Mutations in a minibinder against an ASCH domain-containing protein

The starting design was an 80-residue helical minibinder, modelled against an ASCH domain-containing protein from Verrucomicrobia bacterium SCN 57-15.

Target sequence: MILSFGLAKAPALAKTKTVTRRDWSDKYASQFRPGTIHSAWTAAPYARGKFIGKIEIISIQREALVNLSKSREYAREELRKEGGLWTLPEFLKLFEELRFGHPFRVEFKWL

Starting design: SAAEIEEVRQQLILIHAHMERQIAATFASGGSREEKIERIDELLDEANNNADPDVGEDPELRRMILAIRDMLEEAKRRLQ

Backbone model:
């Protein structure tokens, strides 16, 4: 499968981003089982995207965004894994403005 | 940077046009109502694959992402 990182491509290009949160259906998310290998792109090919690299899924599960507010240590580590670009308030505001419901937390490693 | 925002803006224009074509093709297809709804749901997941929230700070890019999702949701409502 393809994962796109158009809005967060700098941390993806640097390969420091290892977690992403996606507002997917259960059916779509089922394709990203742990151990499966996928391609990271800046956008889909039809949108003139460029290949970044291969990734292996470590874990995938729905996670309530409120969990980030429950532990400063957890939030700090998650924000680092997301790319290190935001404070917690900024990050949560992005989800609110994009009207994300119950996103999947996808953890992966670069191959 | 302004260059990165402009690049993403151009990508979203192409994604929007792609989704318009896919909706039209879905409506024109010979599939059942249920098959067409399933196809629109696949397009919604694909659109959400293109919307990582990590740098959604630009109001125009945010509006463009939401407009793509709203277009697909409206197509789905018309099938129901």
């Amino acid at each position: 499968m393809i994962l796109s990182f158009g809005l967060a491509k700098a941390p993806a290009l640097a390969k420091t981003k290892t977690v992403t949160r996606r507002d997917w259906s259960d059916k779509y998310a089922s394709q990203f089982r742990p151990g499966t290998i996928h391609s990271a792109w800046t956008a889909a090919p039809y949108a003139r995207g460029k290949f970044i690299g291969k990734i292996e899924i470590i874990s995938i599960q729905r996670e309530a965004l409120v969990n980030l507010s429950k532990s400063r240590e957890y939030a700090r580590e998650e924000l680092r894994k997301e790319g290190g670009l935001w404070t917690l308030p900024e990050f949560l505001k992005l989800f609110e403005e994009l009207r994300f419901g119950h996103p999947f937390r996808v953890e992966f490693k670069w191959l | 940077s302004a260059a990165e925002i402009e690049e993403v803006r151009q990508q979203l224009i192409l994604i929007h046009a792609h989704m318009e074509r896919q909706i039209a093709a879905t409506f024109a297809s010979g599939g059942s109502r249920e098959e067409k709804i399933e196809r629109i749901d696949e397009l919604l997941d694909e659109a959400n694959n293109n919307a990582d929230p990590d740098v959604g700070e630009d109001p125009e890019l945010r509006r463009m992402i939401l407009a793509i999702r709203d277009m697909l949701e409206e197509a789905k409502r018309r099938l129901q």

The binder's first helix lay against target G6, L7 and the loop from A43 to R48. Its second helix hydrogen-bonded to the target through D45, N48, N49 and their neighbours, and binder D52 paired with target R22. The third helix met target W86 and F95, while the fourth ran along target E97, L98 and R99. All structures and changes in binding described here were computed, not measured.

With L to D at position 14 and M to W at position 19 introduced, predicted affinity fell sharply. Binder L14 had rested on target A47 and R48, whereas D14 formed a salt bridge with R48. Binder W19 packed against and hydrogen-bonded to target Y46, which methionine had only grazed. The new contacts may not have repaid the lost leucine packing.

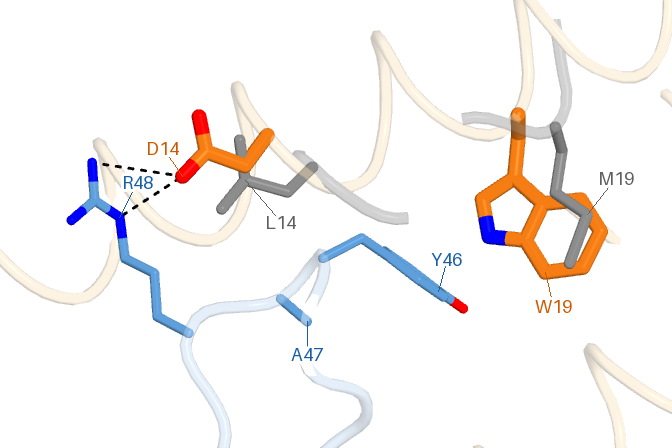
L to D at position 14 and M to W at position 19 near target Y46, A47 and R48, with old side chains gray, new ones orange and target residues blue. In every panel, a dashed line is a polar contact in that particular model; the text follows the consensus of the predictions, so the two can differ.

Versus the running best, still the starting design, the candidate with V to I at position 8 and R to A at position 62 was predicted to bind about equally well. Isoleucine kept valine's contacts with target G6 and L7. Alanine gave up a salt bridge to target E97, suggesting that this pairing was dispensable.

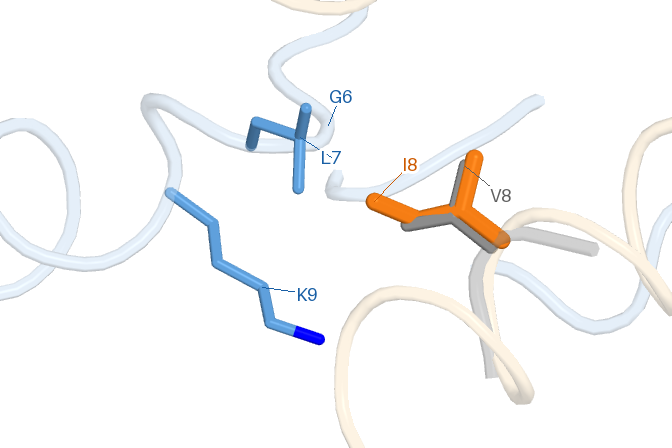
V to I at position 8 near target G6, L7 and K9.

After E to A at position 4 and R to K at position 62, affinity was expected to stay put. Binder E4 had hardly reached target K9, so there was probably little to lose, and lysine preserved the salt bridge to target E97.

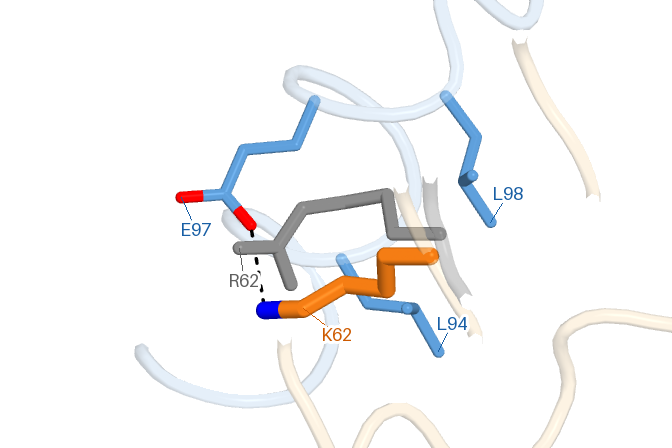
R to K at position 62 near target L94, E97 and L98.

Swapping in N to Q at position 50 and I to T at position 65 left modelled binding about the same. The longer glutamine retained the hydrogen bond to target S4 and added one to the backbone of target A44. Threonine, like isoleucine, leaned on target L98.

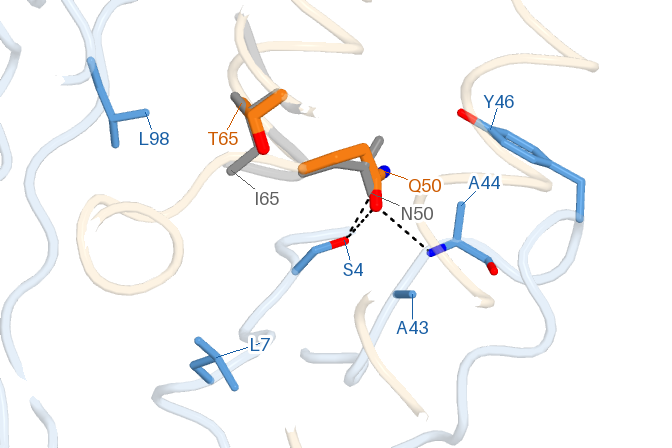
N to Q at position 50 and I to T at position 65 near target S4, A44 and L98.

With V to L at position 8 and P to R at position 53, computed affinity fell. Leucine covered target G6 and L7 as valine had. Arginine kept proline's contacts with target F95 and F100 and paired with target E82, but sat near target K17, which lost its salt bridge to binder D54. Crowding positive charges there may have been costly.

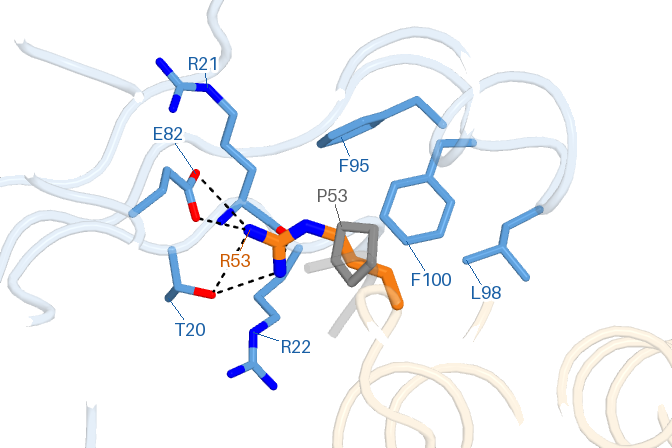
P to R at position 53 near target E82, F95 and F100.

Against the running best, the candidate with Q to N at position 11 and N to Q at position 50 was predicted to be the stronger binder. Binder Q11 had packed against target A43 and A47; the shorter asparagine stayed on A43 and hydrogen-bonded to the A47 backbone. Binder Q50 again reached target A44, and binder N49 settled against target L3 and W24. Since Q50 had appeared in a neutral pair, N11 was the likelier contributor, though it was never tested alone. Both mutations were carried forward.

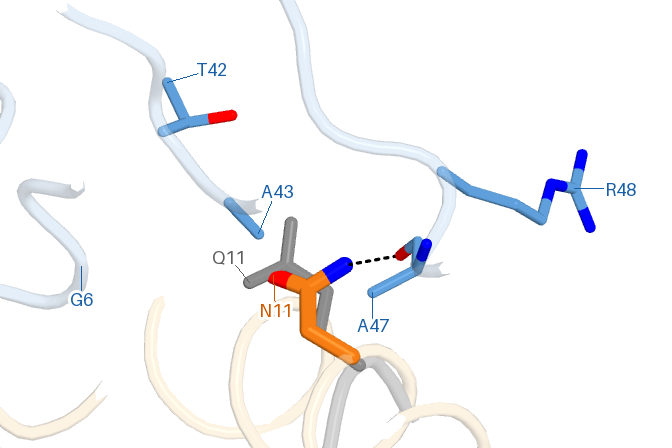
Q to N at position 11 near target A43 and A47.

Following P to Y at position 53 and R to E at position 69, affinity was expected to decrease. Tyrosine reached beyond proline's contacts to target R21, W86 and F91, and hydrogen-bonded to target E82. Glutamate lost arginine's hydrogen bond to the target L98 backbone. Either the ring's bulk or the new acid could have been responsible.

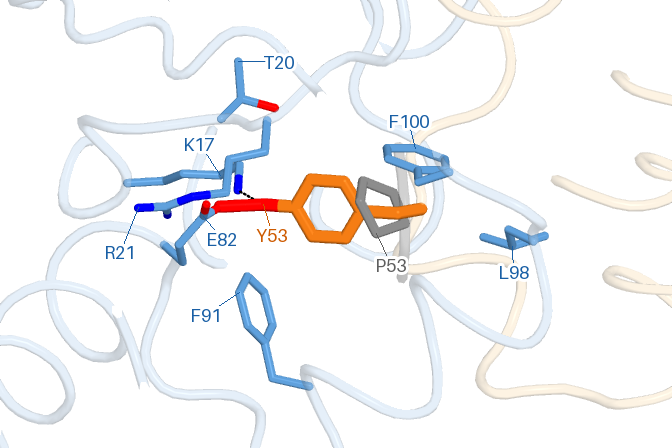
P to Y at position 53 near target R21, E82, F91 and F100.

Swapping in D to E at position 45 and N to D at position 49 gave a much weaker predicted binder. Glutamate preserved the contacts with target S25 and Y28. Binder D49 gained a salt bridge to target R22 but lost hydrogen bonds to target Y28 and the I2 backbone. Aspartate lacks the hydrogen-bond donor of asparagine's amide, making position 49 the more plausible cause.

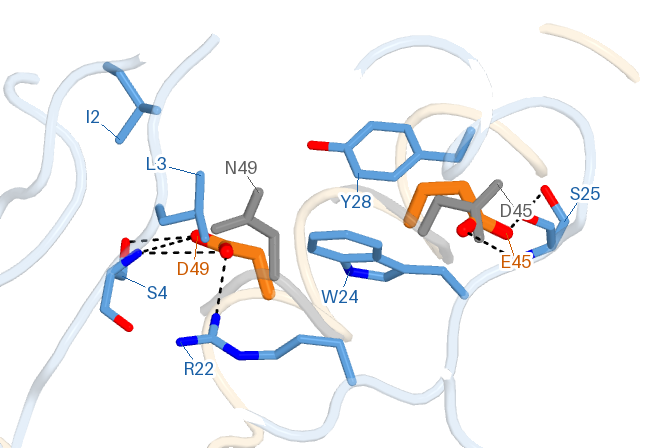
D to E at position 45 and N to D at position 49 near target I2, S4, R22, S25 and Y28.

With I to K at position 15 and L to P at position 66 introduced, modelled affinity dropped steeply. Lysine stayed on target Y46 but lost isoleucine's contact with target A47. Proline still touched target L98, but it cannot donate the backbone hydrogen bond that a helix needs and may have destabilized the fourth helix.

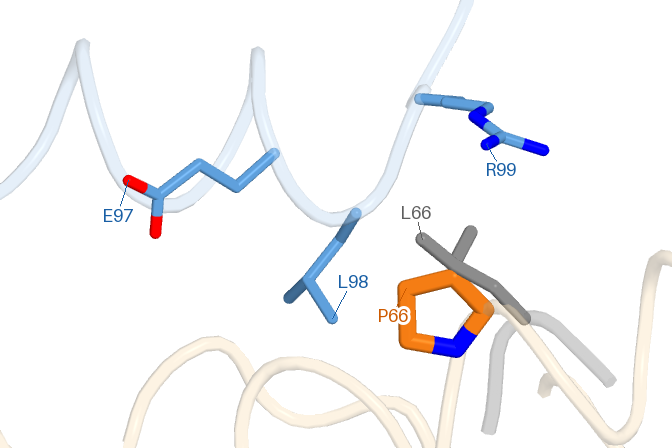
L to P at position 66 near target E97, L98 and R99.

Versus the running best, the candidate with Q to E at position 50 and D to W at position 52 was predicted to be weaker. Glutamate kept the hydrogen bonds to target S4 and A44. Tryptophan exchanged aspartate's salt bridges to target K17 and R22, and its hydrogen bond to target T20, for packing against target F100. This basic patch probably suited a small acid better.

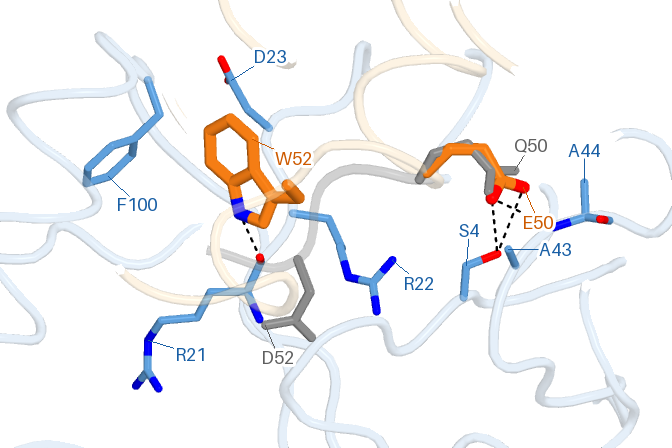
Q to E at position 50 and D to W at position 52 near target S4, R22, A44 and F100.

After P to V at position 53 and D to R at position 54, affinity was expected to increase. Where proline had met target F95 and F100, valine nestled among the hydrophobic target residues F91, L94, F95 and L98. Arginine left aspartate's contacts with target L7 and A8, stayed on target W86 and hydrogen-bonded to the target G83 backbone. Either could have helped, and both entered the running best.

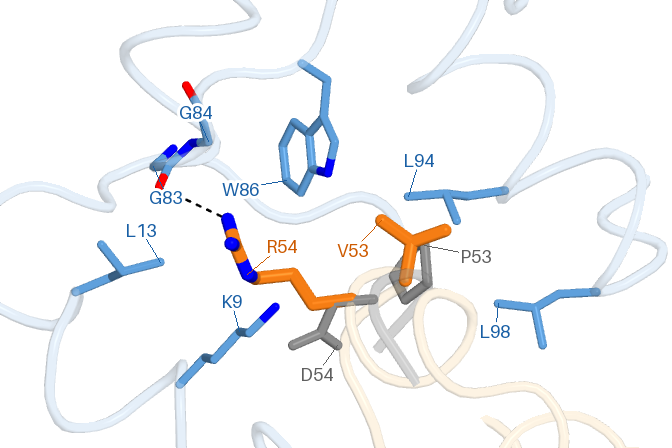
P to V at position 53 and D to R at position 54 near target G83, W86, L94 and L98.

Swapping in E to D at position 4 and V to A at position 53 left predicted binding essentially unchanged. Aspartate found a salt bridge to target K9 where glutamate had had no stable partner. Of valine's contacts, alanine kept only target F95. Either the wider packing was not essential or the two effects offset each other.

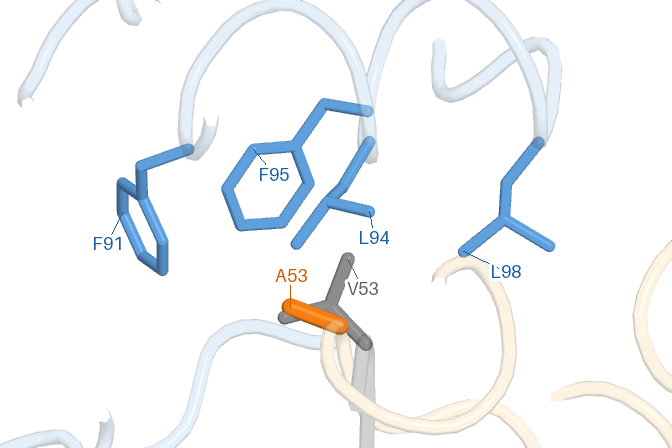
V to A at position 53 near target F91, L94, F95 and L98.

With Q to L at position 50 and R to Y at position 54, computed affinity declined. In the running best, binder Q50 now only brushed target S4, A44 and Y46, and leucine did likewise. Tyrosine packed against target A8, L85 and W86 and bonded to the backbone of target E82 instead of G83. These contacts did not clearly explain the decline, although binder N49 also lost its bond to the target S4 backbone.

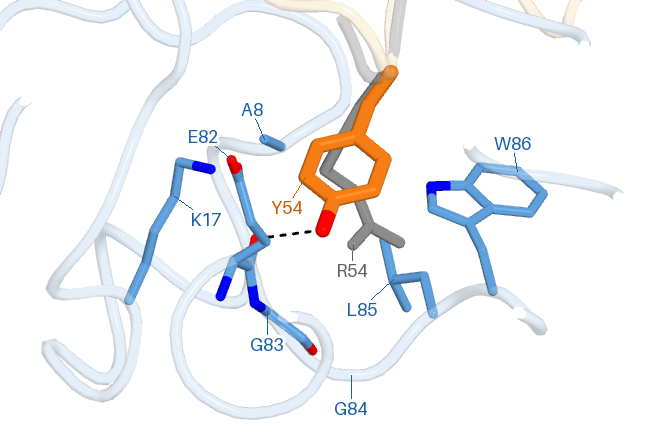
R to Y at position 54 near target A8, E82, G83, L85 and W86.

Compared with the running best, the candidate with V to S at position 8 and A to S at position 51 was predicted to be about as good. Binder S8 loosened valine's hold on target G6 and L7, and position 51 scarcely touched target R22 in either form. Binder R54 lost its bond to target G83 at no evident cost.

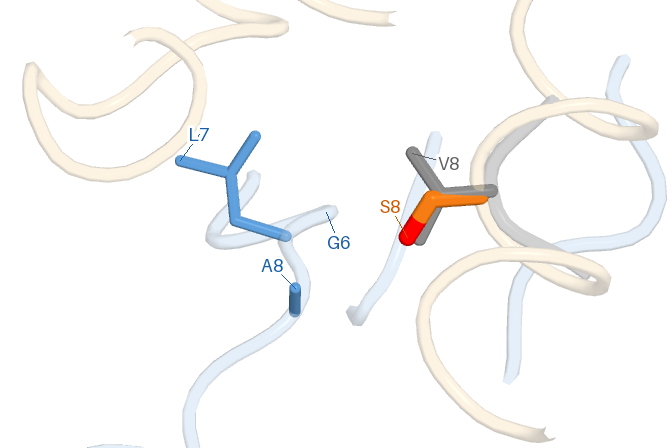
V to S at position 8 near target G6, L7 and A8.

Following M to H at position 19 and R to Y at position 69, affinity was expected to hold steady. Histidine, like methionine, only skimmed target Y46. Tyrosine surrendered arginine's hydrogen bonds to the target L98 and R99 backbone, so lost bonding alone probably did not explain the earlier result with binder E69.

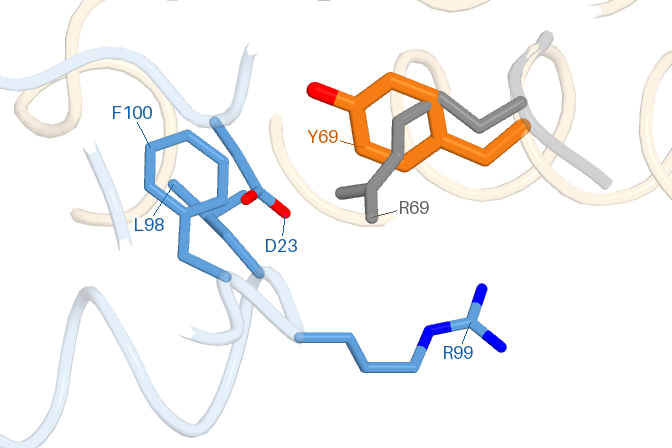
R to Y at position 69 near target L98, R99 and F100.

Swapping in N to L at position 11 and R to F at position 62 made predicted binding far weaker. Leucine touched target G6 and A43 but could not replace asparagine's hydrogen bond to target A47. Phenylalanine stayed on target L98 without the salt bridge to target E97. Since that bridge had seemed dispensable earlier, position 11 was the likelier cause, though the aromatic ring may have carried its own cost.

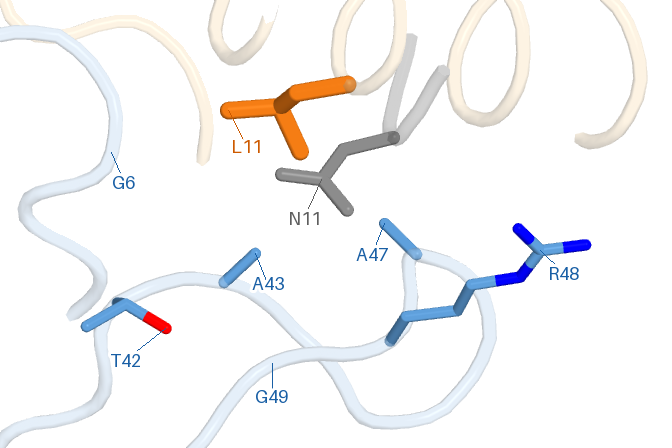
N to L at position 11 near target G6, A43 and A47.

With H to V at position 18 and L to D at position 66 introduced, modelled affinity fell a long way. Valine maintained histidine's contact with target Y46. Binder L66 had packed against target L98 and R99, whereas aspartate hardly reached L98. A short, charged side chain was probably a poor match for this nonpolar contact.

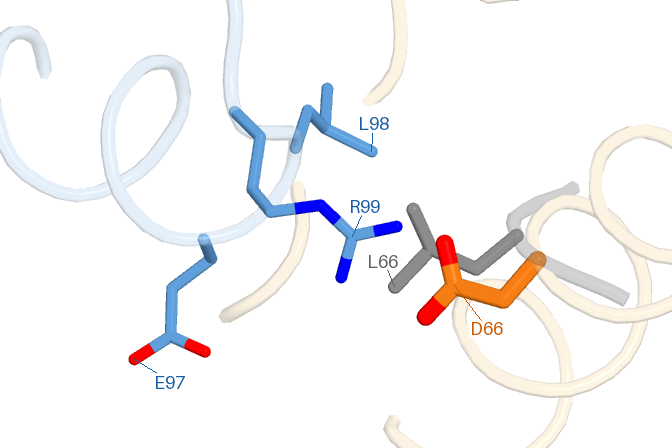
L to D at position 66 near target E97, L98 and R99.

The best design overall carried Q to N at position 11, N to Q at position 50, P to V at position 53 and D to R at position 54. It was predicted to bind far better than the starting design, with a confidently modelled interface.

Final design: SAAEIEEVRQNLILIHAHMERQIAATFASGGSREEKIERIDELLDEANNQADVRVGEDPELRRMILAIRDMLEEAKRRLQ

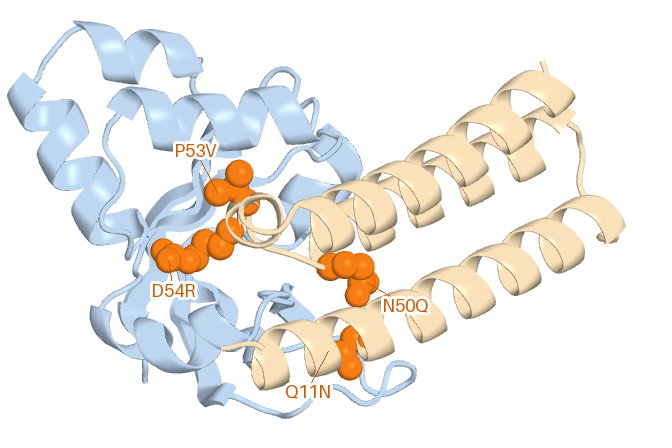
The final complex, with the target pale blue, the binder pale orange and side chains that differ from the start as orange spheres.

The predictions favored short polar side chains matched to the target's backbone and charges: binder N11 at target A47, binder N49 at target I2 and S4, and binder D52 at target K17 and T20. They also favored hydrophobic packing by binder L14 and I15 around target A47, and by binder L66 on target L98. A small nonpolar residue suited binder position 53 beside target F95, with binder R54 against target W86 and glutamine retained at position 50. Binder positions 4 and 8 appeared tolerant, and position 62 accepted alanine or lysine.

Because mutations came in pairs, these preferences remained inferences. The predictions argued against charges at binder positions 14, 15 and 66, proline within the fourth helix, bulky residues at positions 52 and 53, and loss of the amide at position 11 or 49. An added salt bridge did not rescue candidates that gave up the packing of binder L14 or the amide of binder N49.